Redesigning a nanobody against a putative alcohol dehydrogenase

Our target is a putative alcohol dehydrogenase from Bacteroides.

Here is the target sequence: MDTILLARFQSDYRANLLCSVLKNEGIESFKRNENSATVLAGLPGFEIEVYVFDKDYERAKEIYAEGFPDAAQ

And here is the starting nanobody, numbered sequentially along its chain: QVQLVESGGGLVQAGGSLRLSCAASGRTSSIKNMGWFRQAPGKEREFVAAIKWSSGRTYYADSVKGRFTISRDNAKNTVYLQMNSLKPEDTAVYYCAANERSKLGFLDDAYDYWGQGTQVTVSS

A model of the two together, with the target as the first chain:
Amino acid sequence: MDTILLARFQSDYRANLLCSVLKNEGIESFKRNENSATVLAGLPGFEIEVYVFDKDYERAKEIYAEGFPDAAQ
Amino acid sequence: QVQLVESGGGLVQAGGSLRLSCAASGRTSSIKNMGWFRQAPGKEREFVAAIKWSSGRTYYADSVKGRFTISRDNAKNTVYLQMNSLKPEDTAVYYCAANERSKLGFLDDAYDYWGQGTQVTVSS
Repeated sequence: MDTILLARFQSDYRANLLCSVLKNEGIESFKRNENSATVLAGLPGFEIEVYVFDKDYERAKEIYAEGFPDAAQ
Repeated sequence: QVQLVESGGGLVQAGGSLRLSCAASGRTSSIKNMGWFRQAPGKEREFVAAIKWSSGRTYYADSVKGRFTISRDNAKNTVYLQMNSLKPEDTAVYYCAANERSKLGFLDDAYDYWGQGTQVTVSS
């Protein structure tokens, strides 16, 4: 059973909000906290990744784009 | 350009129900999405529910799914939030919000018009 990266956030609040809406839509999601060297030069960064199963990816992508249009661009 | 007026807030015992209303006036034909946010003391304002005007598609935060229902009356340019099985943790100021964007948005920065807020207090 394969998972696909759906979204990245710098905020637990936003990641949890997406996961909350996905759960209400019957879509299981998984959070992963990652350090990222791409956040601001010389400072360690945090990314919170949200994954879904590949069977749910297209519907989850629509919800993500609807709820977070600036981030999904 | 768009004015939003909320009503229906108040004090209610746990397990009770309230119905919030938000009437839009002004340039209402430009509204694409409407929703409800809430803010408890000392917390950030959080998403509750929203509806796309064109399709009637709704979205809910997990904390309120199954208890709250957002609906609309297009003829009156009004959205409602029916709140059932209220819990003390639902105590907050509830804000109606609207935007003219093609995407609905779950964050408060996606919304350009806001009501004054209406207090909902759920006693134990």

Every effect I describe rests on a model's rating of a predicted interface, so structures and outcomes alike are computed, not measured.

We begin with L107P, in the nanobody's CDR3 loop, and the swap is predicted to improve binding. Leu107 rests against the target's Arg14 and Phe68. Proline keeps both and also reaches the target's Leu17, while the binder's Asp109 gains a salt bridge to Arg14. Proline's ring restricts the backbone, so it may hold the loop in a shape that suits this patch. We carry Pro107 forward.

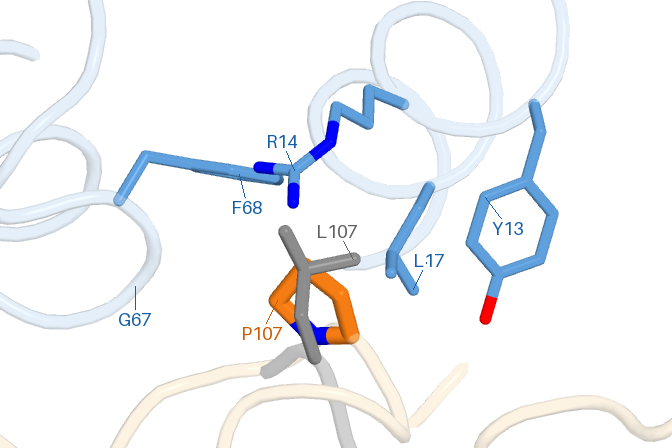
L107P near the target's Arg14, Leu17 and Phe68, with the old side chain gray, the new one orange and target residues blue. Each close-up shows one of several predicted models, with close polar atoms joined by dashes; some don't hold up in repeat predictions, and the text doesn't count them.

Now take P107Q. Predicted binding is weaker. Glutamine stays against the target's Arg14 and Phe68 and even hydrogen bonds to Arg14, but the Leu17 contact goes, as does the salt bridge from the binder's Asp109. The new hydrogen bond apparently does not repay those losses, and proline stays.

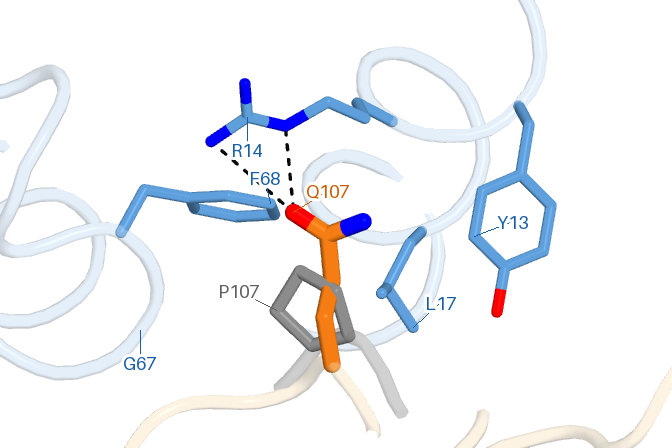
P107Q beside the target's Arg14, Leu17 and Phe68.

What about an aromatic ring there, P107F? That gives a large predicted loss. Phenylalanine touches the target's Arg14 and Phe68 but, for all its size, misses Leu17. I would infer that shape counts for more here than hydrophobic bulk. We keep proline.

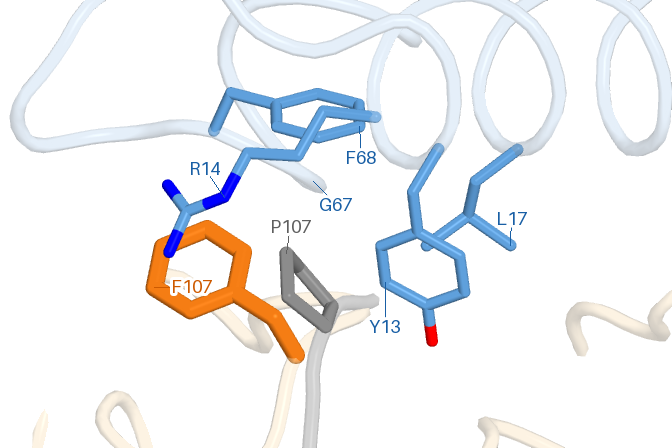
P107F with the target's Arg14, Leu17 and Phe68.

The next step, Y59S in CDR2, is predicted to be harmful. In the best design so far, Tyr59 lies across the target's Val21, Ile63 and Glu66, whereas little serine only grazes Val21. The binder's Arg57 also moves its salt bridge from the target's Glu25 to Glu66. The ring seems to provide coverage that this rearrangement cannot replace, so tyrosine remains.

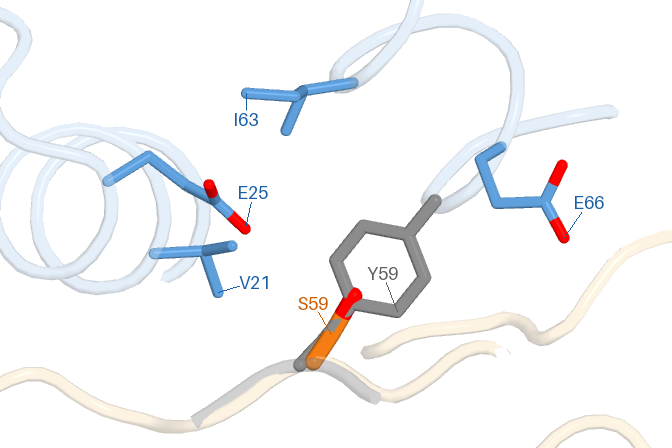
Y59S among the target's Val21, Glu25, Ile63 and Glu66.

Now we combine T58L in CDR2 with L104F and G105N in CDR3. Together they are predicted to impair binding severely. Position 58 hardly meets the target's Glu25 either way. Leu104 and Gly105, however, both hydrogen bond through their backbones to the target's Glu66, and those bonds disappear. Phe104 only skims the surface, and Asn105 rests on the target's Pro69. The binder's Tyr59 gains a hydrogen bond to Glu66, but its Lys103 stops packing there. A loosened hold on Glu66 is a plausible cause, though we cannot blame any one swap. The set is dropped.

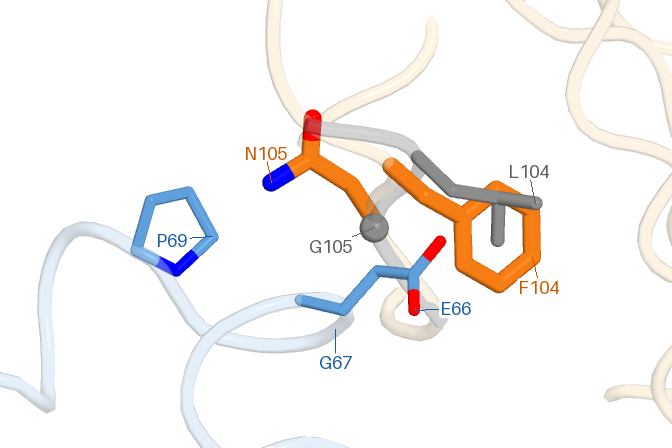
L104F and G105N near the target's Glu66, Gly67 and Pro69.

Suppose we change three CDR3 neighbours, with G105N, F106N and P107F. Predicted binding is far weaker. The model cannot place this variant reliably, so I can only tell you what was there before. Phe106 sits among the target's Leu17, Val21, Ile63, Gly67 and Phe68, a largely nonpolar site that probably suits asparagine poorly. But P107F was already very costly alone, so we cannot say how much the others add. None is kept.

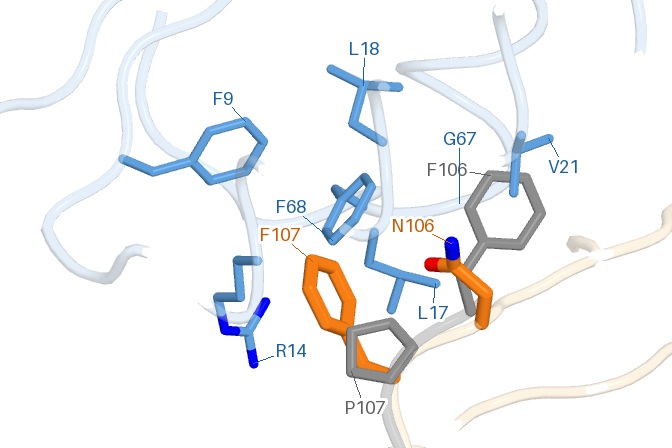
F106N and P107F, laid onto the earlier design's pose, near the target's Arg14, Leu17, Val21 and Phe68.

Here is a single swap, F106I, and it is predicted to be very harmful. Isoleucine keeps the backbone hydrogen bond to the target's Gly67 and most of the packing, but no longer reaches Ile63. This suggests that being hydrophobic is not enough, and that the site favors the reach and flat face of the ring. Phe106 stays.

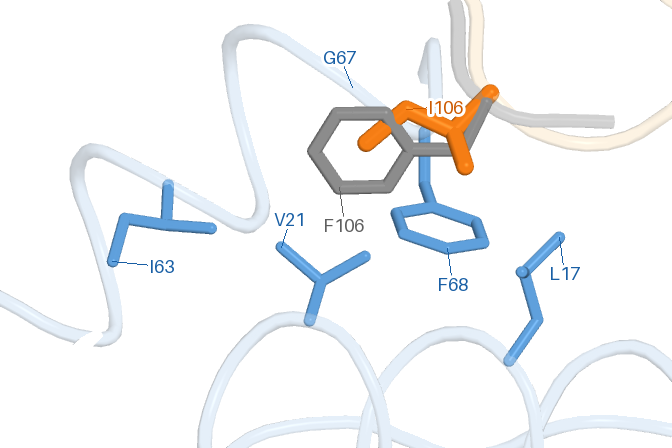
F106I among the target's Leu17, Val21, Ile63, Gly67 and Phe68.

Further along CDR3, D109E is predicted to be harmless, with no real gain either. Both aspartate and glutamate form a salt bridge with the target's Arg14, whose long, flexible side chain can presumably accommodate either length. The best design so far retains Asp109.

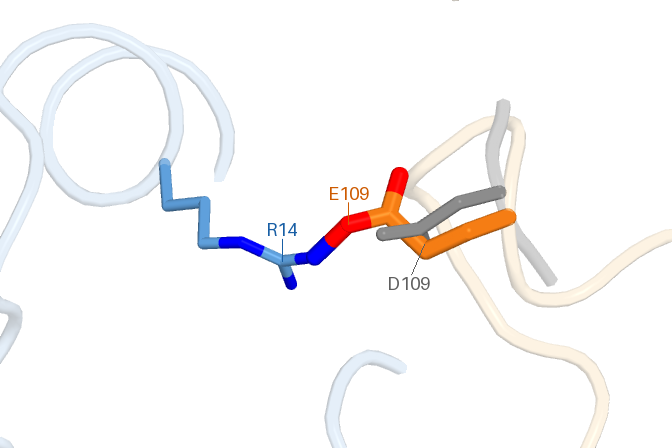
D109E opposite the target's Arg14.

We return to position 107 with P107V, which is predicted to impair binding. Valine is close to proline in size and still meets the target's Arg14 and Phe68. Like leucine, glutamine and phenylalanine, though, it misses Leu17. That points toward proline's particular geometry, and we hold on to it.

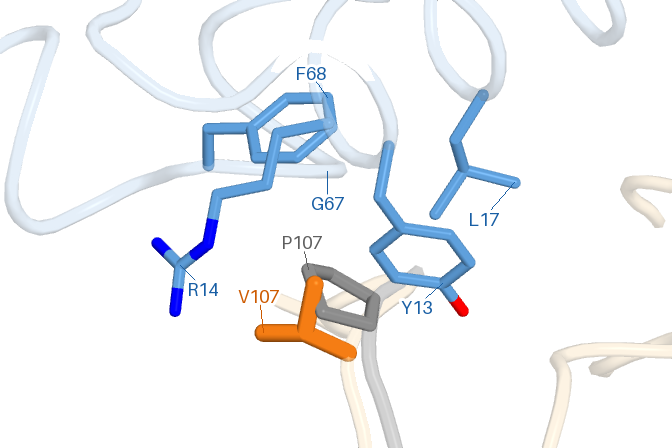
P107V next to the target's Arg14, Leu17 and Phe68.

This step joins I31L in CDR1 with K103I and G105F in CDR3. The result is a large predicted loss. Position 31 has no consistent contact before or after. Ile103 touches the target's Ile63 and Glu66 but cannot make lysine's salt bridge to Glu66. Phe105 meets the target's Val21 and loses glycine's backbone bond to Glu66. The whole nanobody shifts: its Lys52 loses a salt bridge to Glu66, and its Tyr59 comes away from Val21 and Glu66. New hydrogen bonds, from Phe47 to the target's Tyr13 and from Ser102 to Glu66, apparently fail to compensate. We cannot separate the swaps, and all are discarded.

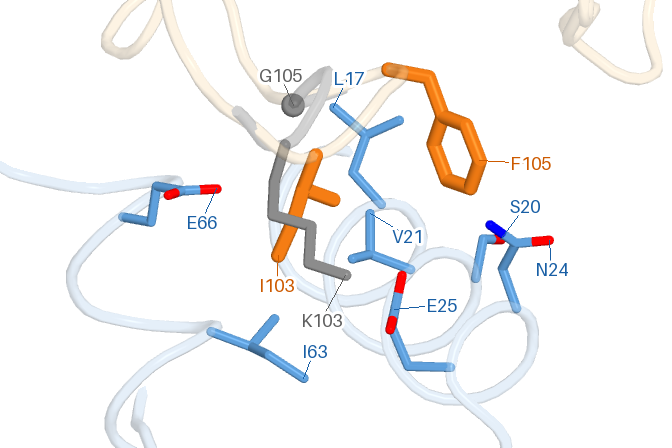
K103I and G105F, with the old binder laid onto the new pose, near the target's Val21, Ile63 and Glu66.

Next comes L104V in CDR3, and predicted binding is stronger. Valine preserves leucine's packing and backbone hydrogen bond with the target's Glu66, and adds a bond to that residue from main chain to main chain. Valine branches close to the backbone and favors extended conformations, so it may help line the loop up. Val104 joins the best design so far.

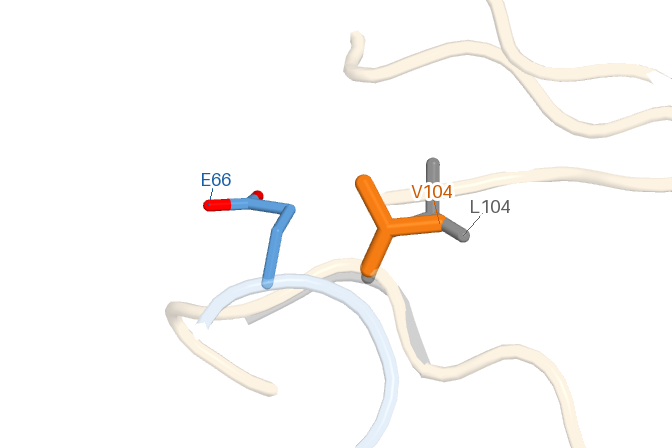
L104V beside the target's Glu66.

On that background we make S102R, K103H and G105N, all in CDR3. The combination is predicted to be helpful. Arg102, like serine before it, only brushes the target's Glu66. His103 gives up lysine's salt bridge but still lies against the target's Glu66 and Pro69. Asn105 keeps the backbone bond to Glu66 and adds packing on Pro69. That added contact might explain the gain, but no swap is isolated here. Notice that G105N also appeared in two heavily unfavorable combinations, so its neighbours seem to matter. All three swaps go forward.

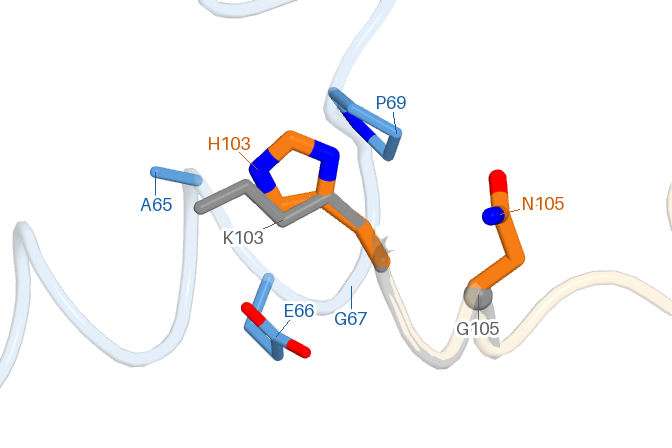
K103H and G105N near the target's Ala65, Glu66, Gly67 and Pro69.

Now consider K52L and Y59W in CDR2, along with the CDR3 reversal R102S. Predicted binding is much weaker. Beforehand, Lys52 forms a salt bridge with the target's Glu66, Tyr59 covers Val21 and Glu66, and Arg102 makes little contact. Afterwards there is no dependable arrangement to inspect. Leucine removes a charge and tryptophan may crowd the surface, but those are only possible causes. We leave this set behind.

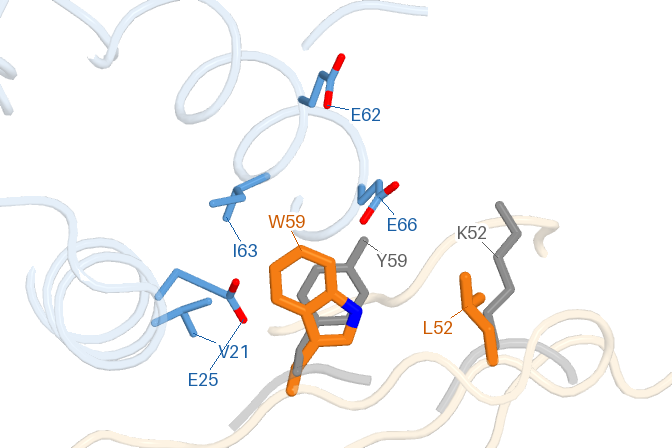
K52L and Y59W with the target's Val21, Glu25, Ile63 and Glu66.

Back in CDR3, F106M brings a large predicted loss. Methionine is nonpolar and flexible, and it retains the backbone bond to the target's Gly67 and the packing with Leu17, Val21 and Phe68. Just like isoleucine, it loses Ile63, which strengthens the inference that the ring fills this site better. We keep phenylalanine.

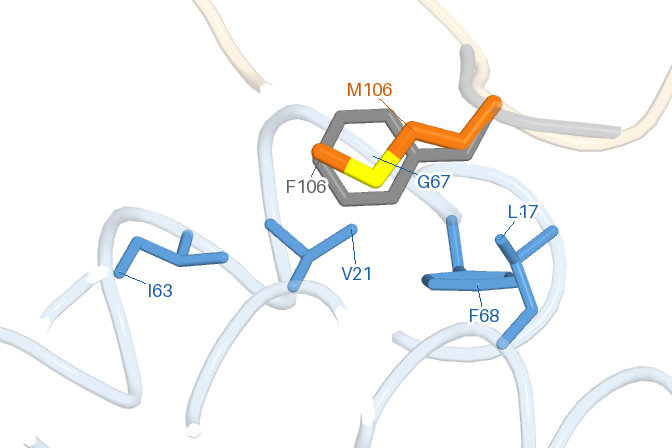
F106M among the target's Leu17, Val21, Ile63, Gly67 and Phe68.

Another CDR3 step combines H103F, N105I and P107S, and it is predicted to impair binding greatly. His103 and Asn105 had engaged the target's Glu66 and Pro69, while Pro107 had met Arg14, Leu17 and Phe68. The variant's placement is too uncertain for contacts to explain the result. Losing proline may contribute, given the earlier single swaps, and the best design so far is unchanged.

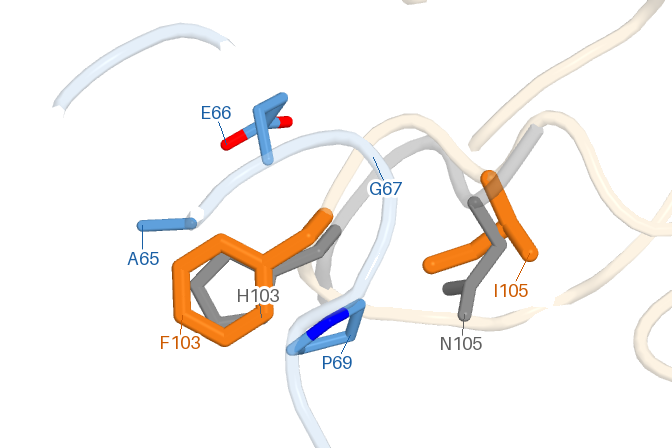
H103F and N105I, laid onto the earlier design's pose, near the target's Glu66, Gly67 and Pro69.

With F106Q, predicted binding is far weaker. The swap puts a polar amide where the ring met the target's Leu17, Val21, Ile63 and Phe68, and the model finds no convincing way to seat the nanobody. Burying an amide among nonpolar side chains is probably costly, so Phe106 remains.

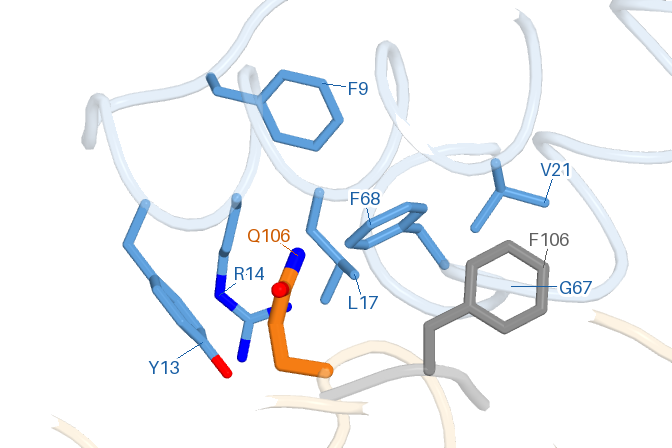
F106Q, laid onto the earlier design's pose, near the target's Leu17, Val21, Gly67 and Phe68.

So the best design overall carries S102R, K103H, L104V, G105N and L107P, all in CDR3, and its predicted binding is far stronger than that of the starting nanobody, with a confidently modelled interface.

Here is its sequence: QVQLVESGGGLVQAGGSLRLSCAASGRTSSIKNMGWFRQAPGKEREFVAAIKWSSGRTYYADSVKGRFTISRDNAKNTVYLQMNSLKPEDTAVYYCAANERRHVNFPDDAYDYWGQGTQVTVSS

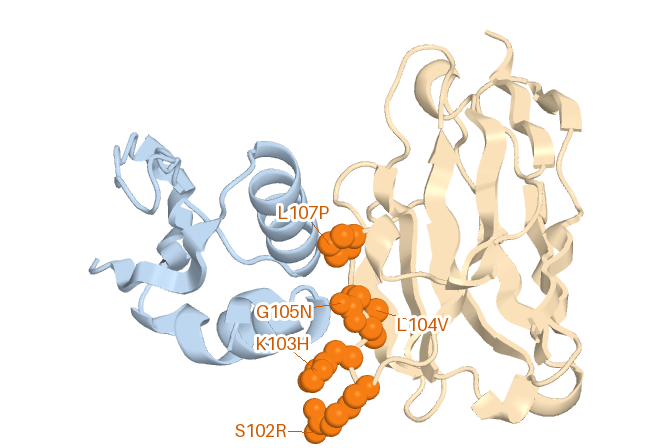
The whole final complex, with the target pale blue, the binder pale orange and the side chains that differ from the start as orange spheres.

What, then, does this target want from a binder? The predictions favor phenylalanine at binder position 106, filling the site formed by the target's Leu17, Val21, Ile63 and Phe68, and proline at 107, spanning Arg14, Leu17 and Phe68. They favor a CDR3 backbone that hydrogen bonds to the target's Glu66 and Gly67, with valine at 104. The binder's Arg102, His103 and Asn105 are favored as a group, and either acidic residue at 109 can pair with the target's Arg14.

Around that loop, the favored design keeps Tyr59 over the target's Val21 and Glu66, with the positive charges of Lys52 and Arg57 facing Glu66 and Glu25 respectively. Its framework also takes part, with Phe47 on the target's Leu17 and Val21, and Ala61, Asp62 and Lys65 along Ser20, Lys23 and Asn24, although no swap tests those positions. The predictions argue against shrinking Tyr59 to serine, replacing Pro107, trading Phe106 for an aliphatic or polar side chain, or combining swaps that pull the loop's backbone away from the target's Glu66.